Student: What chemical problem does this site on CmpC, a bicarbonate transport ATP-binding protein, pose?

Tutor: A binder must cover exposed aromatic and aliphatic side chains while accommodating the arginines and polar groups among them. Structures and outcomes here are computed, not measured.

Student: The target is: MTQTISQTNIPTAQAPSRAASAVSRDTPAIEFDNVSCRFISPDGKATIALRNFSMSVARGEFVAIVGPTGCGKSTTLSMITGLLRPTAGSVRVMGQPVNGIDPRIGFVFQNDAVFPWRSVRENVAAGPLFRGQSKDAAYALADQWIKRVGLDKFGSHYPHQLSGGMRKRVALAQTFINGPEILLMDEPFSALDMQTRTLMQDELLQLWSSTSGSVVFVTHDLEEAIALADRVFVLTARPATLKNVYTIDLPRPRVMSEIRYEQRFIDISREIWADLREEVKIG

The starting minibinder, our first parent, is: DDDDEEEQEDIALMLFYLALLAFNLMEKIDEMEDDDDEEEKEEREIEERLLERAIEKIKELLPKLDEEHFEKIYNFLIEIFAEIDKEKQ

Folding the sequences together gives this model.
């Protein structure tokens, strides 16, 4: 007689989970078609953030965007959210023109964006509560996610009682609990020390691998981009445009503490850095 | 009925994300210095425009909620913006 071991699963958007897709034939998750963006400042001066920028992100794909400081990486994310309208061209999410905030999009910011006057549980449960789940149901789901990100027993704690890495784990749980189909990440780990950053990168890949979600990851760290992404988009200095796109052929799963020593990683890094250095400002 | 509930859930989630964006933008703007660097000045102005857009969208979406969702979200938003105002003082 054989007994089956019970499995407890955290809700996911998609099964099966596989190594990252290199190319998809489906409608892109995100598509920029010859996008330009101009701002008029209060003093009447025009600022051109993007010029003739095109990019597509396949469903389930993890892409990274790198470029010089202030080049327009965050502007790209703002157009996906719908907060910023292109001056020319078009932006589409899941084949539809962007028209305001899309509930299928989740965010992880450089700042924690964890509400300091709310407990860990309250922060993680906020989305489900706003969506009308009962407090008991929302808190039960939040507790599952708190455990998933390694913060078991910290649900009643407040953000000031947590390390930077722990607060970032709260931010991940707060977003993943809502089941986003697209994740936008704006330098999410830049404030963390190297060792914590490596751990958070591993955690992100583990969480992402259990979903079918697409990721747009903005970073100034080329090695981070290569380590995480399926493709790396290199932007020019402002007005930003696409300089080059690199496909990262490193197999998944990836282990952040080991991947940087692989000869193929080193070779890719040198290739992209040779291209990127012309655009990067010393900062 | 079911379509109406899904719409309410979507609006509520959109408002949650807008609150997170607004909070993040306010903190980001507070950390920026006002100096002669043209790139820093331009970035600050872009971030301020984005914050204005987020607030406009919150004001647009909030009245579309039914009474149940409105009560939960309105009090939450008031708390967030009150805390943000305290930090800026």
């Amino acid at each position: 007689m054989t007994q089956t071991i019970s499995q407890t699963n955290i809700p996911t958007a998609q099964a099966p989970s596989r190594a990252a897709s290199a190319v998809s034939r489906d409608t892109p998750a995100i598509e920029f078609d010859n996008v330009s963006c101009r701002f008029i400042s209060p003093d009447g001066k025009a600022t051109i953030a993007l010029r003739n920028f095109s990019m597509s992100v396949a469903r389930g794909e993890f892409v990274a965007i790198v470029g010089p400081t202030g080049c327009g990486k965050s502007t790209t994310l703002s157009m996906i959210t719908g907060l910023l309208r292109p001056t020319a061209g078009s932006v589409r999410v899941m084949g539809q023109p962007v028209n305001g905030i899309d509930p299928r999009i989740g965010f992880v910011f450089q700042n924690d964006a964890v509400f300091p006057w709310r407990s860990v549980r309250e922060n993680v449960a906020a989305g489900p509560l706003f969506r009308g789940q009962s407090k008991d149901a929302a808190y039960a789901l939040a507790d599952q996610w708190i455990k998933r990100v390694g913060l078991d027993k910290f649900g009643s704690h407040y953000p000031h009682q947590l390390s930077g890495g722990m607060r970032k784990r709260v931010a991940l749980a707060q977003t993943f609990i809502n089941g986003p189909e697209i994740l936008l990440m704006d330098e999410p780990f830049s404030a963390l020390d190297m060792q914590t950053r490596t751990l958070m990168q591993d955690e992100l890949l583990q969480l992402w691998s259990s979903t079918s979600g697409s990721v747009v990851f903005v970073t100034h760290d080329l090695e981070e981009a290569i380590a995480l992404a399926d493709r790396v988009f290199v932007l020019t200095a402002r007005p930003a445009t696409l300089k080059n796109v690199y496909t990262i052929d490193l197999p998944r799963p990836r282990v952040m503490s080991e991947i940087r020593y692989e000869q193929r990683f080193i070779d890719i890094s040198r290739e992209i850095w040779a291209d990127l250095r012309e655009e990067v400002k010393i900062g | 009925d079911d379509d109406d509930e899904e719409e309410q859930e979507d609006i509520a989630l959109m408002l949650f994300y807008l609150a997170l964006l607004a909070f993040n933008l306010m903190e980001k703007i507070d950390e920026m210095e006002d100096d002669d660097d043209e790139e820093e000045k331009e970035e600050r102005e872009i971030e301020e425009r984005l914050l204005e857009r987020a607030i406009e969208k919150i004001k647009e979406l909030l009245p579309k909620l039914d009474e149940e969702h409105f009560e939960k979200i309105y009090n939450f938003l008031i708390e967030i913006f009150a805390e943000i105002d305290k930090e800026k003082q």

Would Asn24His + Ala54Val + Glu79Leu + Ile80Thr outcompete it?

Tutor: No, it is predicted to lose. In helix 1, His24 adds target Asn111, and in helix 2, Val54 keeps target Leu83. In helix 3, however, Leu79 forfeits a salt bridge to target Arg118, and polar Thr80 only grazes target Phe115 and Trp117. Either loss could matter.

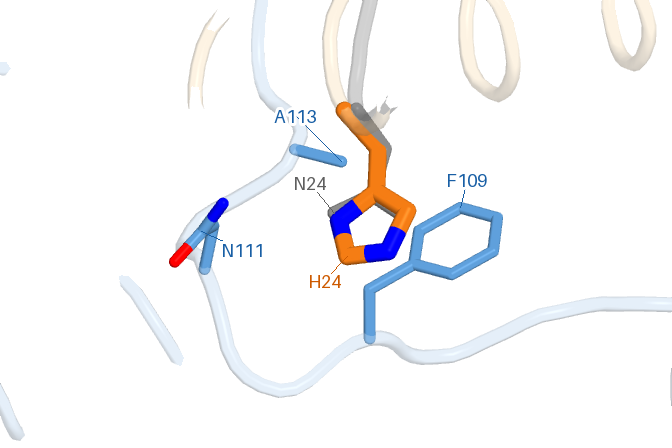
Asn24His near target Phe109 and Asn111, with old side chains gray, new ones orange and target residues blue. Each close-up shows one of several predicted models, with close polar atoms joined by dashes; the text follows the consensus of the predictions, so the two can differ.

Student: Which way does Phe16Arg + Leu20Phe push binding?

Tutor: Sharply downward in the prediction, and the pose shifts. Helix 1's Phe16 lies against target Ala126, Gly127, Phe130 and Gln174; Arg16 reaches only Phe115. Charge probably suits this largely nonpolar patch poorly, though bulkier Phe20 may also displace the helix.

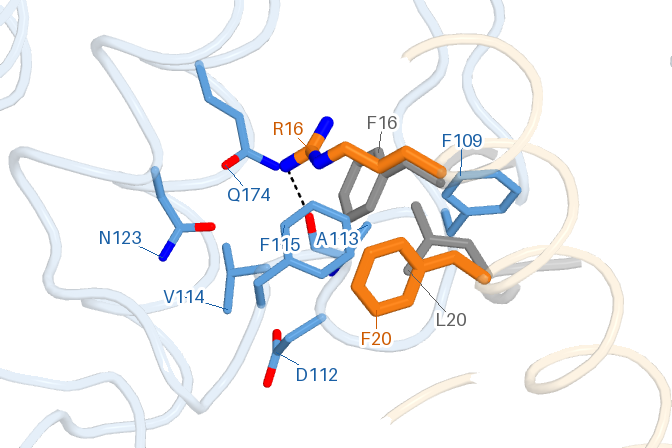
Phe16Arg + Leu20Phe near target Phe109, Phe115 and Gln174, with the old binder laid onto the new pose.

Student: With Tyr17Met + Leu18Lys, would the binder hold on more firmly?

Tutor: Less firmly, as modelled. Tyr17 spans target Pro103, Ile105, Gly106 and Phe107; Met17 retains only Gly106. Lys18 trades packing on target Ile101 for a hydrogen bond to Thr81's backbone. Lost nonpolar coverage is the likely cost.

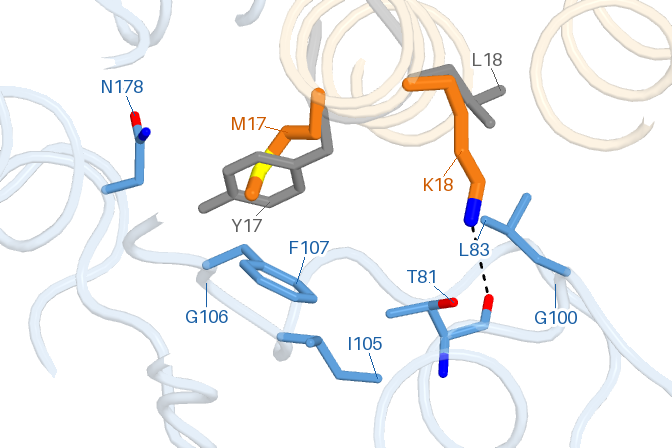
Tyr17Met + Leu18Lys near target Thr81, Gly106 and Phe107.

Student: Is binding lower or higher after Glu38Gly + Ile46Arg?

Tutor: Predicted higher, so this becomes the parent. Loop residue 38 loses its salt bridge to target Lys45, while helix 2's Arg46 keeps target Phe39 but sits near like-charged Arg238. These contacts don't explain the gain.

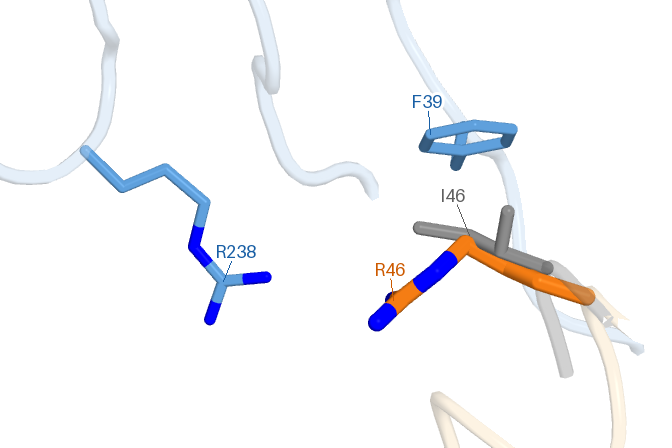
Ile46Arg near target Phe39 and Arg238.

Student: How does Glu6Gln + Ala12Ile + Met14Leu + Glu79Leu alter the interaction?

Tutor: The predicted interaction is greatly diminished, with no reliable placement from which to read contacts. In the parent, Ala12 touches target Phe130, Met14 touches Ile101 and Pro103, and Glu79 pairs with Arg118. Crowding at 12 or the lost salt bridge might be responsible.

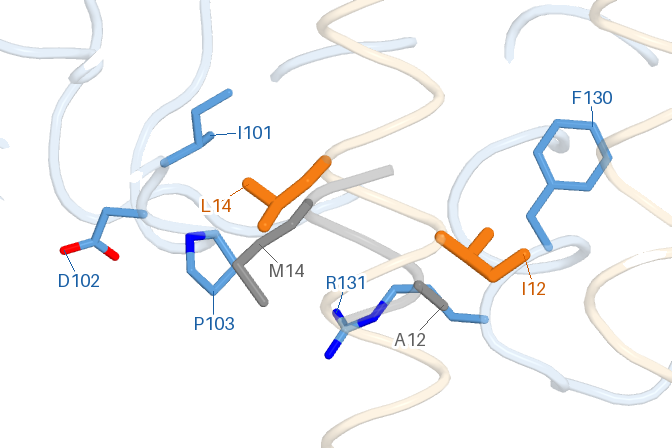
Met14Leu and Ala12Ile near target Ile101, Pro103 and Phe130.

Student: Stronger or weaker for Glu45Ala?

Tutor: Neither; predicted binding is about equal, and the parent stays. Both side chains touch target Pro42 from helix 2, suggesting the carboxylate adds little.

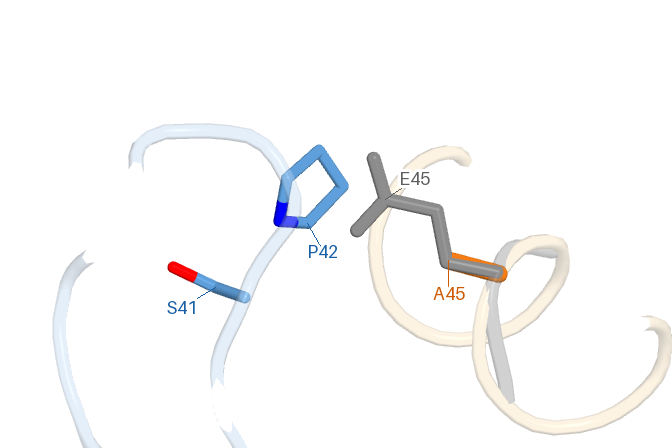
Glu45Ala near target Ser41 and Pro42.

Student: Would Leu13Ala outcompete the parent?

Tutor: No, it is expected to lose. From helix 1, Leu13 bridges target Pro103, Arg131 and Asn178, whereas alanine reaches only Arg131. A methyl group seems too short to fill that space.

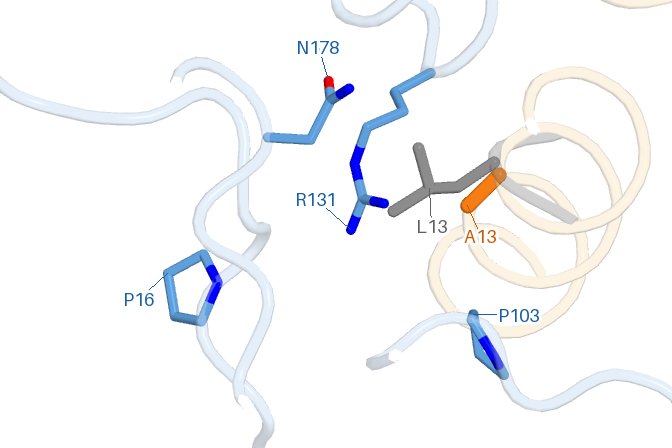
Leu13Ala near target Pro103, Arg131 and Asn178.

Student: In which direction does Ile80Val move binding?

Tutor: Upward in the model, and the edit is carried forward. Valine keeps both target Phe115 and Trp117 with one carbon fewer. It may fit more comfortably while staying nonpolar, unlike threonine, though the contacts alone don't show why.

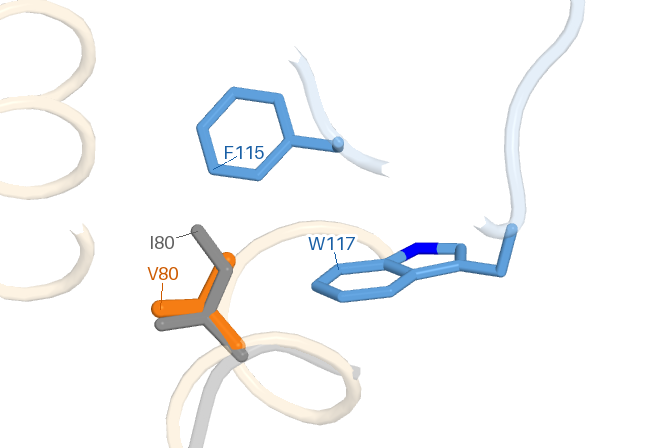
Ile80Val near target Phe115 and Trp117.

Student: Would Leu50Val + Ile73Ser give a firmer hold?

Tutor: No, a looser one is predicted. Val50 still meets target Leu83, although binder Ala54 loses that contact. Helix 3's Ser73 scarcely reaches target Phe130, where isoleucine packs. A hydroxyl may suit that ring poorly, but neither edit is isolated.

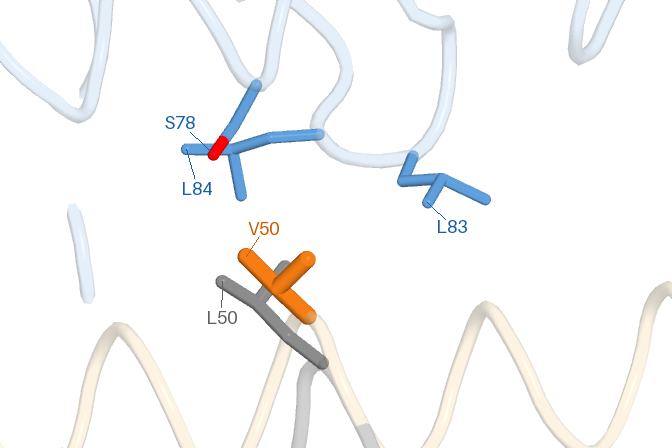
Leu50Val near target Ser78, Leu83 and Leu84.

Student: Does Ala12Gly + Phe23Trp + Lys72Phe + Ile73Ala lower or raise binding?

Tutor: It raises predicted binding, making this the parent. Helix 1's Trp23 keeps target Phe115, Pro116 and Trp117, adds Ala113, and hydrogen-bonds to Val114's backbone, which phenylalanine's ring cannot do. Phe72 gives up backbone hydrogen bonds but covers target Phe130 as well as Leu129. Gly12 hardly touches Phe130, while Ala73 still packs there and binder Leu15 and Leu77 join in. Smaller residues may let that ring nestle closer, but the four edits share the credit.

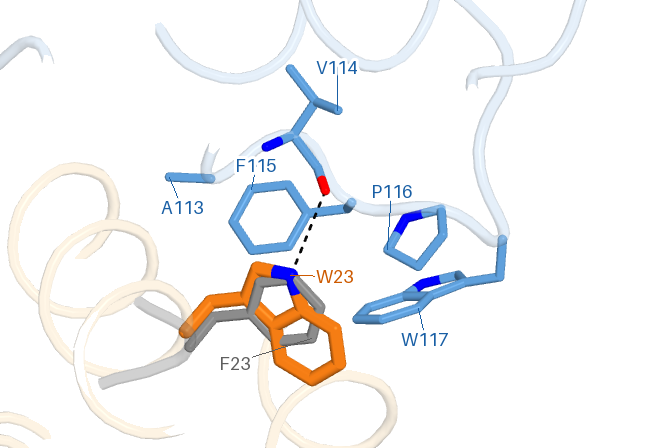
Phe23Trp near target Val114, Phe115, Pro116 and Trp117.

Student: What does Leu15Val + Leu20Lys + Trp23Gln + Glu83Gln do to the interaction?

Tutor: It is diminished, by prediction. Val15 keeps target Phe130, and Lys20 gains hydrogen bonds to target Gln174, Thr175 and Phe107's backbone. But Gln23 loses Pro116, Trp117 and the Val114 bond, and Gln83 also leaves Trp117. The new bonds apparently cannot repay lost packing and the cost of stripping water from lysine.

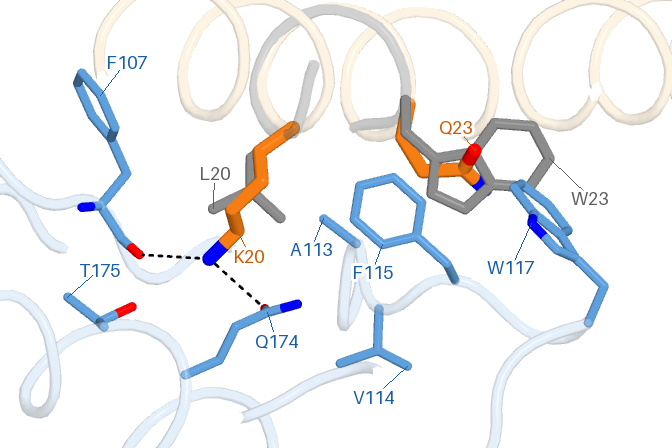
Leu20Lys + Trp23Gln near target Phe107, Phe115, Trp117 and Gln174.

Student: Is Met14Gln + Leu77Ile stronger or weaker?

Tutor: About equal in the model, so the parent stands. Gln14 keeps target Ile101 and Pro103 and adds a hydrogen bond to Ile101's backbone; Ile77 keeps Phe130. Preserved packing may matter more than the extra bond.

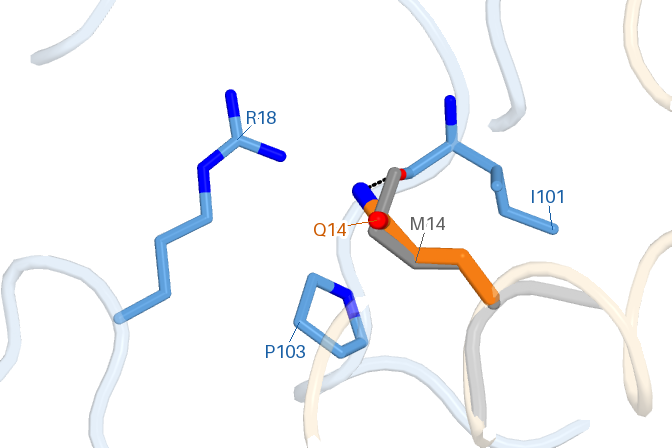
Met14Gln near target Ile101 and Pro103.

Student: Could Tyr17Leu beat the parent?

Tutor: Plausibly not; they are predicted to be evenly matched, and Tyr17 stays. Leucine loses target Ile105 and Gly106 but gains Ile101 and keeps Pro103 and Phe107, both of which Met17 misses. An aromatic ring seems optional if those two stay covered.

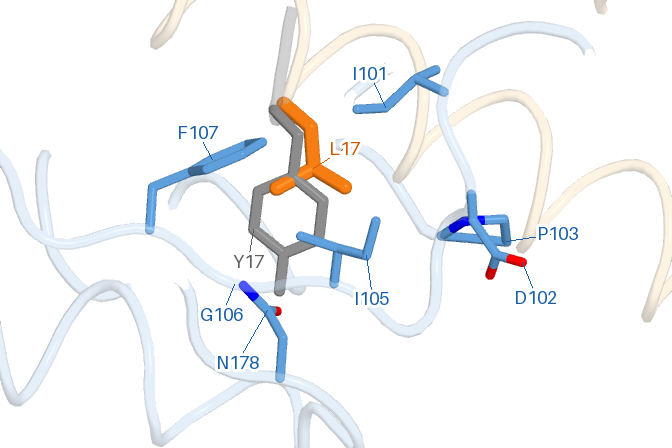
Tyr17Leu near target Ile101, Pro103 and Phe107.

Student: Where does Asp10Lys + Arg46Leu + Phe72Tyr + Phe76Glu push binding?

Tutor: Predicted binding stays put, and so does the parent. Lys10, Leu46 and Tyr72 keep their partners. Helix 3's Glu76 loses packing on target Phe115 and Ala126 but keeps Phe130 and forms a salt bridge with Arg118, perhaps an even trade.

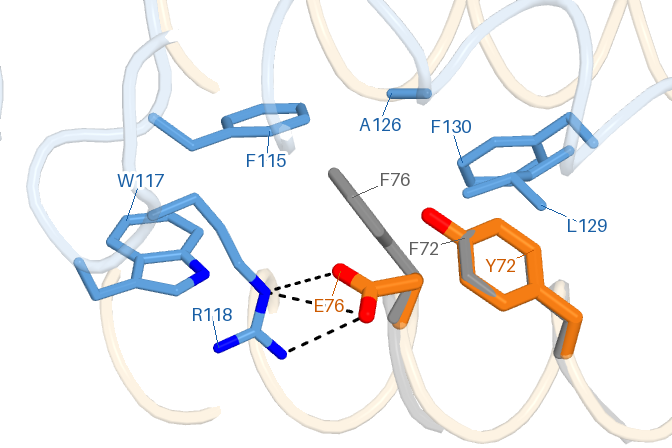
Phe76Glu and Phe72Tyr near target Arg118, Leu129 and Phe130.

Student: Which design comes out best overall?

Tutor: The one carrying Ala12Gly + Phe23Trp + Glu38Gly + Ile46Arg + Lys72Phe + Ile73Ala + Ile80Val, predicted to bind far better than the start: DDDDEEEQEDIGLMLFYLALLAWNLMEKIDEMEDDDDGEEKEEREREERLLERAIEKIKELLPKLDEEHFEFAYNFLIEVFAEIDKEKQ

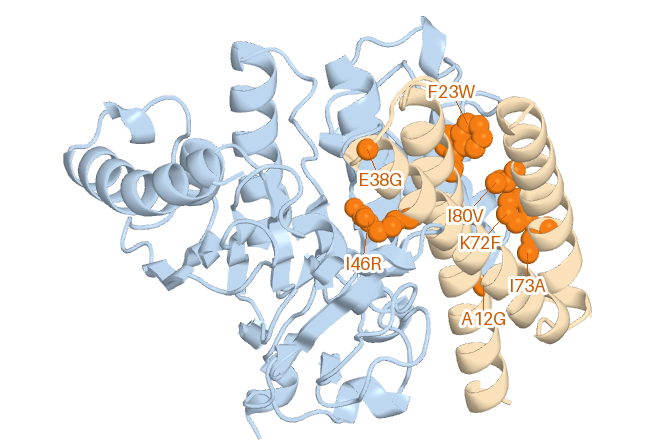
The final complex, target pale blue and binder pale orange, with side chains that differ from the start as orange spheres.

Student: What does this target want from a binder?

Tutor: The predictions favor broad nonpolar coverage. On binder helix 1, that means leucine's reach at 13, phenylalanine at 16, tyrosine or leucine at 17, and tryptophan at 23 against the target's Ala113–Trp117 loop. On helix 3, they favor an aromatic at 72 and alanine at 73 around target Phe130, valine at 80 against Phe115 and Trp117, and glutamate at 79 facing Arg118. Binder positions 10, 14, 45 and 46 look more tolerant.

Avoid trimming Leu13 to alanine. Be wary also of positive charge at 16, 18 or 20, polar residues at 23, 73 or 80, and leucine at 79, though those warnings come from combined edits.